Antibody Fv variants against a bacterial DUF6429 domain-containing protein

Target sequence: MRCDEDKVNDAVLALLMLTAHEEGEFAARAWKGHDWDVLNRLHEKGFIGDPVSKAKSVLLTPAGLAKGRKLFEELFAKPS

Starting Fv: VH: QVQLQESGPGLVKPSETLSLTCTVSGFTVEDQPNHWVRQAPGKGLEWLGVIFYDGTIKYNTPFTSRLTISVDTSKNQFSLKLSSVTAADTAVYYCARLKLFPIDHWGQGTLVTVSS VL: EIVLTQSPDFQSVTPKEKVTITCRASQSVFFSLHWYQQKPDQSPKLLIKHGDELVSGIPSRFSGSGSGTDFTLTINSLEAEDAATYYCQQDYKLPVTFGQGTKLEIK

Backbone model:
């Protein structure tokens, strides 16, 4: 299956918002329930912390949180 | 490759406004949060404020009435203005930013002395 | 405001020995605690992020542990170049706060 990797990256970043927890001013955690290659790409782009770790979750950067929330609104939120 | 450099006058008279600029290279200033931190001689680190990628600004509580942080995206710079300075504002001032988590890049610092 | 209290304030240490510095937060900061090294006339340098993640390029003799309110920075075999002041820093809640610092000297 051929796919637009940027759109896949955006979708996964938005979906990480569903499990965001321990959310502070600059970071949160979200569960590692997604494709490894996508998580690596999000990490390379600076949206999440290194997915290679002992934790069951990844860290969301300030940029990742902001973009993830915006993308979630665009892709999944019900219109008001 | 990311670099931050503070610039501005090293001496400011009491009651005047301290004004500093941080020039950023290696990334765009609006991509990540940008911080100002200071350190009085022989003292610890004191966080002053942050500007977020969306233009939201947050100040440390003691500074809310005197501190202004701003950004100039056309010059890839962000700035600090601290009004009504006293000798207690003498410090090394750092600009700093987060490439990832947490604050991981710092300017070299610039000493600002408040003296008559 | 979240207060970070380091212990000890000062320590004189023999090379090759293990050094432990602690940081206690006045309320939980979960994973949002970081360790910096500052040498005289230099900017702070990030060593450990998120309690236990060693930053790329930092020697493996440095390690961090803890979560919530109690955190530890460890230097397993002290080198002469490790003489510096060490700070913990939290960014869980604004304002961002730093510990008071721990100064290490080499005997």

The site on this DUF6429 protein comprises a loop from Glu22 to Ala27, strand residues Ala28, Arg29, Leu59 and Leu60, loop residues Gly46, Gly49 and Thr61, and helical Pro62, Ala63 and Ala66. Binder residues are marked VH or VL and numbered sequentially along each chain, not by an antibody scheme. All structures and outcomes here are computed predictions, unverified by measurement. Each design is compared with the reference, the best design so far. Initially this is the starting Fv, which the model cannot place reliably on the target.

Changing VH tyrosine 53 to leucine, in CDR-H2, is predicted to improve binding. The Fv now takes a defined position, with the leucine against target Ala63. A smaller, purely nonpolar side chain may suit this helical surface better than a phenol ring. This design becomes the reference.

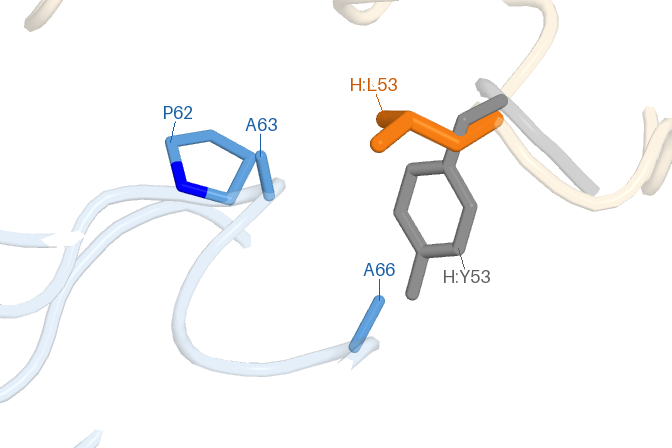
VH tyrosine 53 (gray) to leucine (orange), with target Pro62, Ala63 and Ala66 (blue). Each close-up shows one of several predicted models, with close polar atoms joined by dashes; the description keeps to bonds found in a majority of the models.

The next mutant, VL phenylalanine 30 to asparagine in CDR-L1, is classed as strongly affinity-reducing in the prediction. The phenylalanine rests against target Glu22, and with asparagine the binding mode becomes uncertain. A short amide may be unable to cover the glutamate's carbon chain as a ring does.

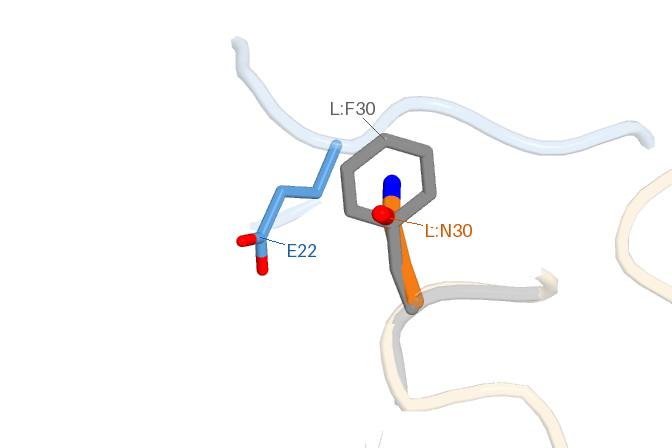
VL phenylalanine 30 to asparagine, overlaid on the reference pose beside target Glu22.

With VH phenylalanine 101 changed to isoleucine in CDR-H3, the binder is predicted to perform about like the reference. The ring lies against target Gly49, Leu59 and Thr61, whereas isoleucine keeps no consistent contact. The contacts do not explain why this loss costs so little. Phenylalanine stays.

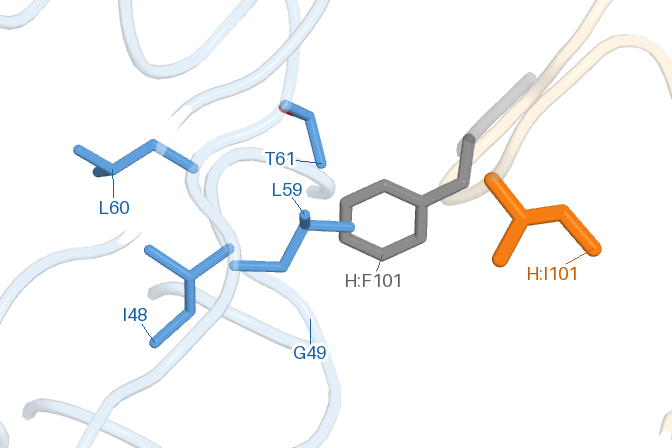
VH phenylalanine 101 to isoleucine, with target Gly49, Leu59 and Thr61.

Changing VL phenylalanine 30 to arginine is expected to impair binding. Arginine could in principle pair with target Glu22, which the ring touches, but the model settles on no dependable arrangement. An opposite charge seems a poor substitute for aromatic packing here.

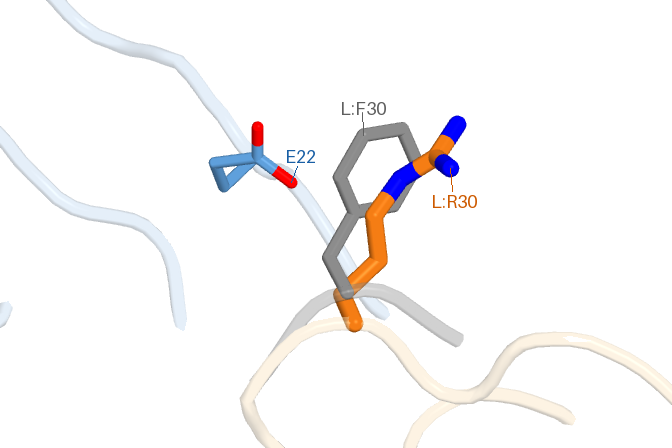
VL phenylalanine 30 to arginine, with target Glu22.

The double mutant of VL glutamate 53 to tryptophan (CDR-L2) and VL aspartate 91 to arginine (CDR-L3) is predicted to be strongly affinity-reducing. In the reference, the glutamate forms a salt bridge with target Arg29 and the aspartate sits against target Phe26. The mutant has no well-defined placement. Losing the charge pair or crowding Phe26 could each be responsible.

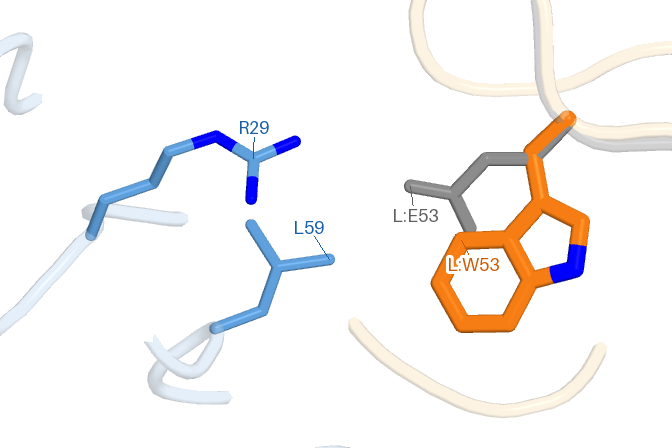
VL glutamate 53 to tryptophan, overlaid on the reference pose with target Arg29 and Leu59.

With VH glutamine 32 changed to phenylalanine and VH proline 33 to methionine, both in CDR-H1, the binder is expected to underperform the reference. The glutamine only grazes target Gly46, Pro62 and Ala63, while the proline nestles against target Phe26 and Pro62. After the changes, the geometry of the complex is uncertain. Added bulk or lost loop rigidity may be the cause, but neither change is tested alone.

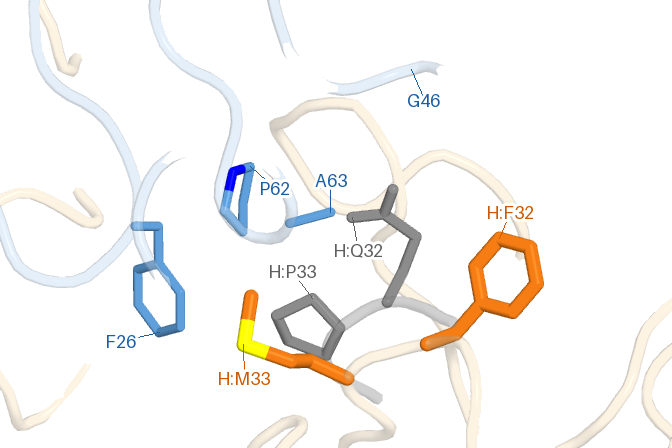
VH glutamine 32 to phenylalanine and proline 33 to methionine, with target Phe26, Gly46, Pro62 and Ala63.

Changing VL valine 96 to tyrosine, in CDR-L3, is predicted to impair binding severely. Valine touches target Phe26, and with tyrosine the Fv is no longer placed reliably. The larger ring plausibly takes space that Phe26 needs.

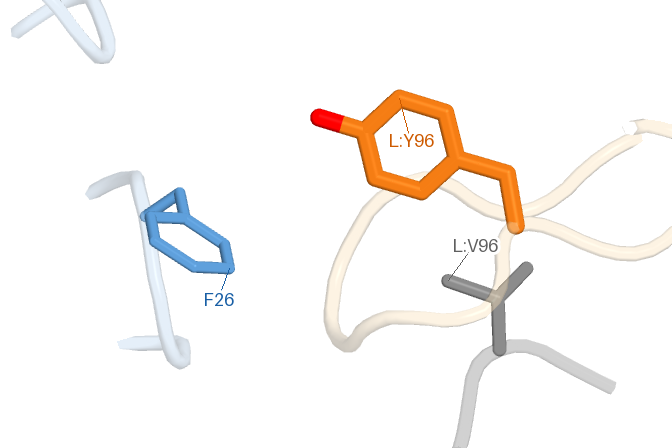
VL valine 96 to tyrosine, with target Phe26.

The CDR-L1 mutant combining VL phenylalanine 30 to tyrosine and VL phenylalanine 31 to threonine is predicted to be roughly affinity-neutral. Tyrosine preserves the packing against target Glu22. At VL position 31, broad contact with target Glu22, Ala27, Ala28, Arg29 and Leu59 gives way to a hydrogen bond to Arg29, which may offset some of the loss. Neither change is carried forward.

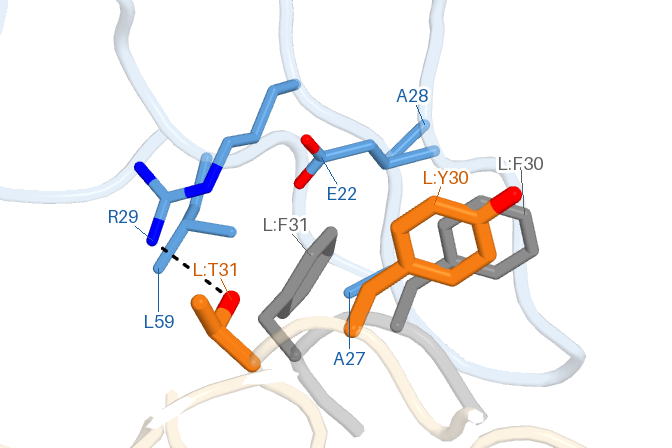
VL phenylalanine 30 to tyrosine and phenylalanine 31 to threonine, with target Glu22, Ala27, Ala28, Arg29 and Leu59.

With VH proline 102 changed to glycine and VH isoleucine 103 to leucine in CDR-H3, the binder is predicted to outperform the reference by a wide margin. Neither position holds a lasting target contact, before or after. Nearby, however, VH Leu98 now meets target Phe26 and VH Phe101 extends to target Ala27 and Leu60, while VL Val96 loses touch with Phe26. The pair may let the loop settle more closely onto the target, though their separate contributions are unknown. Both enter the reference.

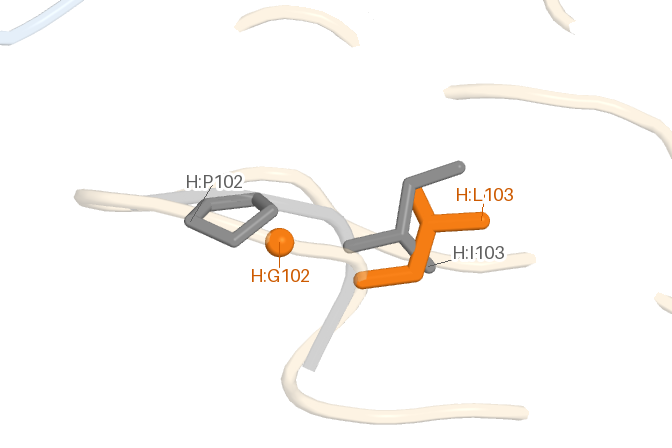
VH proline 102 to glycine and isoleucine 103 to leucine, with no target residue near enough to show.

Changing VL aspartate 91 to serine is expected to weaken binding greatly. The aspartate lies against target Phe26, and the serine design has no clear binding mode. Since the earlier design containing arginine here also fares badly, the position may need aspartate's particular shape or charge.

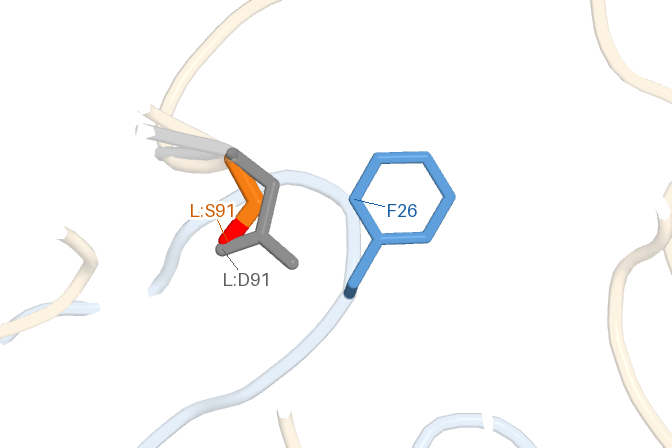
VL aspartate 91 to serine, with target Phe26.

The mutant VH leucine 100 to isoleucine, in CDR-H3, is computed to be affinity-reducing. Leucine reaches target Gly46 and Thr61, but isoleucine keeps only Thr61, and neighbouring VH Phe101 loses target Gly49. Branching closer to the backbone seems to shorten the reach and disturb the adjacent ring.

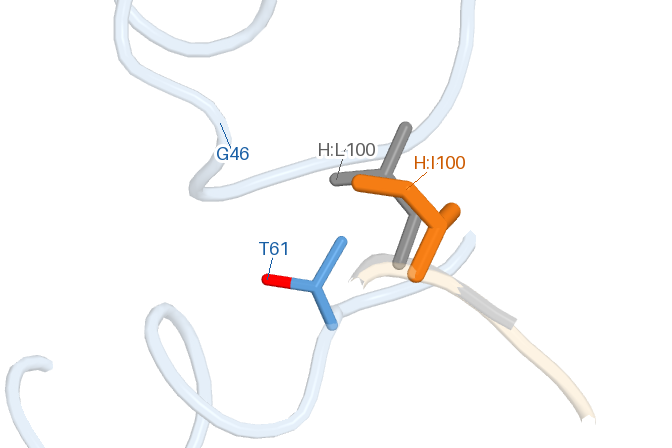
VH leucine 100 to isoleucine, with target Gly46 and Thr61.

With VH phenylalanine 52 changed to aspartate (CDR-H2) and VH phenylalanine 101 to tyrosine, the binder is predicted to fall far below the reference. VH position 52 gives up packing against target Phe26 and puts a negative charge near target Glu25, although VH Lys58 gains a salt bridge to that glutamate. The tyrosine hydrogen-bonds to the backbone of target Leu59 and still touches Leu59 and Thr61, but loses Ala27, Gly49 and Leu60. VH Leu100 also parts from target Gly46. The new polar bonds apparently cannot repay the repulsion and lost packing, and the cost cannot be assigned to either change alone.

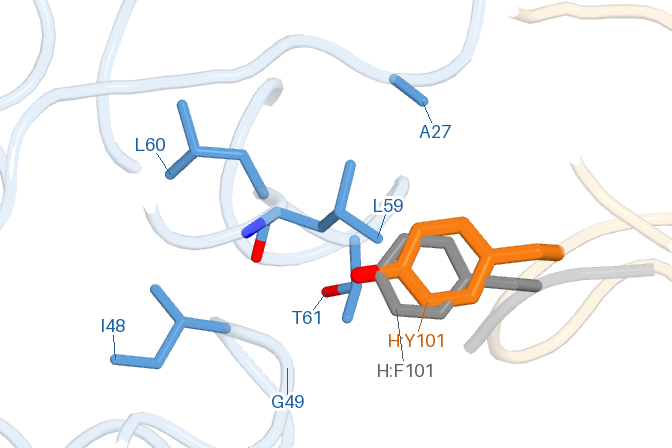
VH phenylalanine 101 to tyrosine, with target Ala27, Gly49, Leu59, Leu60 and Thr61.

Changing VL valine 55 to aspartate, in CDR-L2, is predicted to improve binding. Neither side chain consistently touches the target, so the contacts leave the gain unexplained. This design becomes the reference.

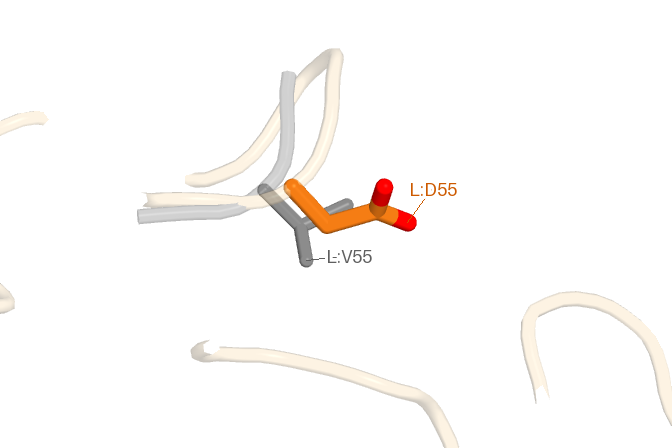
VL valine 55 to aspartate, with no target residue near enough to show.

The mutant pairing VH leucine 98 to isoleucine (CDR-H3) with VL phenylalanine 30 to histidine is predicted to be affinity-reducing. Isoleucine retains the leucine's contacts with target Phe26 and Pro62, and VL Val96 regains Phe26, but histidine only brushes target Glu22. Poorer packing there would fit the other VL position 30 designs, though the VH change may also contribute.

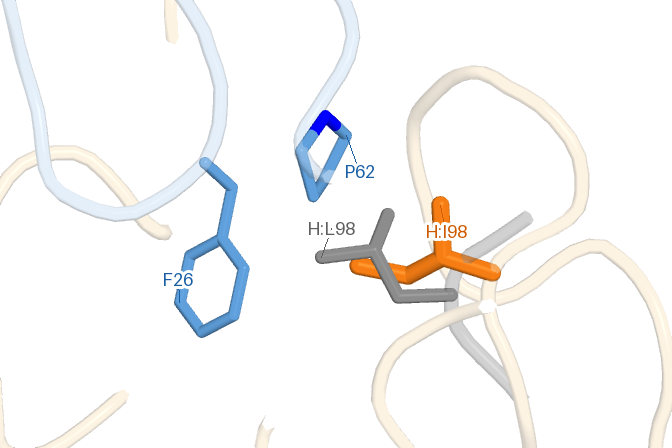
VH leucine 98 to isoleucine, with target Phe26 and Pro62.

With VH leucine 53 changed to tryptophan and VH leucine 100 to valine, the binder is expected to underperform the reference. VH Leu53 by now touches target Pro62 and Ala63, and tryptophan adds Ala66. Valine, like isoleucine before it, keeps target Thr61 but loses Gly46. That loss may outweigh the wider helix contact, or the tryptophan may itself be unfavorable.

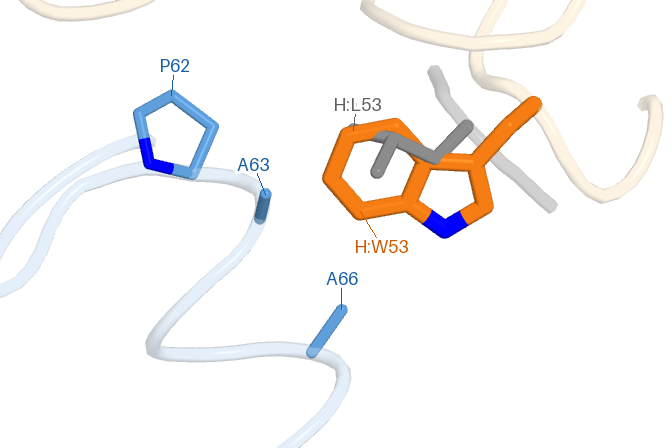
VH leucine 53 to tryptophan, with target Pro62, Ala63 and Ala66.

Changing VH phenylalanine 101 to asparagine is computed to impair binding severely. The ring's spread over target Ala27, Gly49, Leu59, Leu60 and Thr61 shrinks to a glancing contact with Leu59. VH Leu100 loses target Gly46, while VL Val96 regains target Phe26. The earlier tolerance of isoleucine suggests that nonpolar character matters here, or that the ring counts for more once VH positions 102 and 103 have changed.

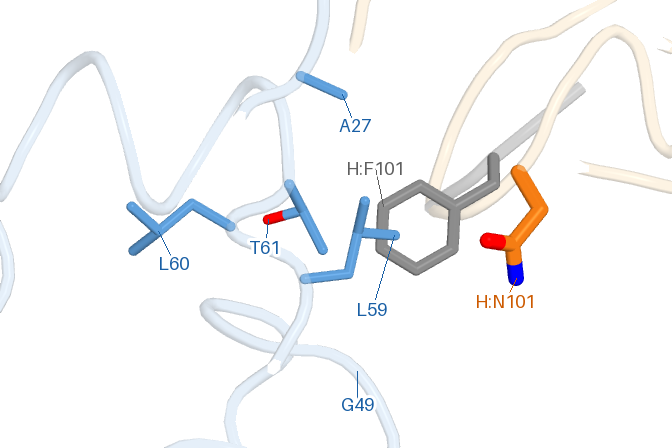
VH phenylalanine 101 to asparagine, with target Ala27, Gly49, Leu59, Leu60 and Thr61.

The best design of the series carries VH Leu53, Gly102 and Leu103 with VL Asp55. It ranks far above the start, and its interface is modelled with confidence.

Final Fv: VH: QVQLQESGPGLVKPSETLSLTCTVSGFTVEDQPNHWVRQAPGKGLEWLGVIFLDGTIKYNTPFTSRLTISVDTSKNQFSLKLSSVTAADTAVYYCARLKLFGLDHWGQGTLVTVSS VL: EIVLTQSPDFQSVTPKEKVTITCRASQSVFFSLHWYQQKPDQSPKLLIKHGDELDSGIPSRFSGSGSGTDFTLTINSLEAEDAATYYCQQDYKLPVTFGQGTKLEIK

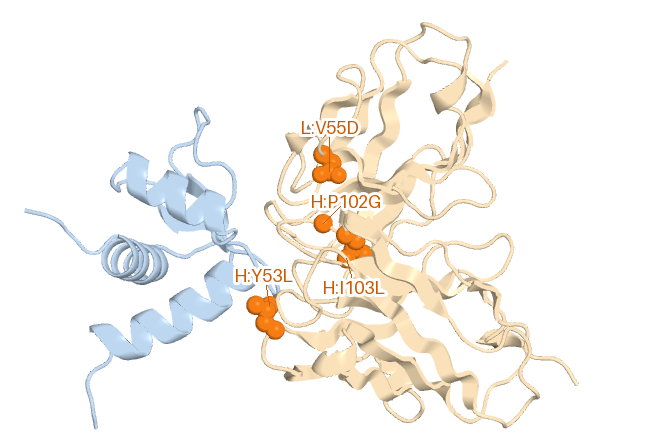
The final complex, with the target pale blue, the binder pale orange and side chains that differ from the start as orange spheres.

The predictions favor a binder that closely surrounds target Phe26, here with VH Pro33, His35, Val50, Phe52 and Leu98 and VL Asp91 and Leu94. Across the patch around target Gly46, Leu59 and Thr61, they favor leucine at VH 100 and a hydrophobic residue, phenylalanine in the best design, at VH 101. Leucine at VH 53 suits the helix. VL 30 does best with phenylalanine or tyrosine against target Glu22, while VL 31 appears more tolerant. VL His50 against target Leu59 and a backbone hydrogen bond from VL Tyr92 to target Glu25 add to the interface, though neither is tested. Residues without direct contact also count, namely the VH Gly102 and Leu103 pair and VL Asp55.

The predictions disfavor replacing VL Asp91, a bulky ring at VL 96, branching near the backbone at VH 100, and strongly polar side chains at VL 30 or VH 101. Less certainly, they argue against negative charge beside target Glu25. Overall, they reward close, largely nonpolar packing over added hydrogen bonds or salt bridges.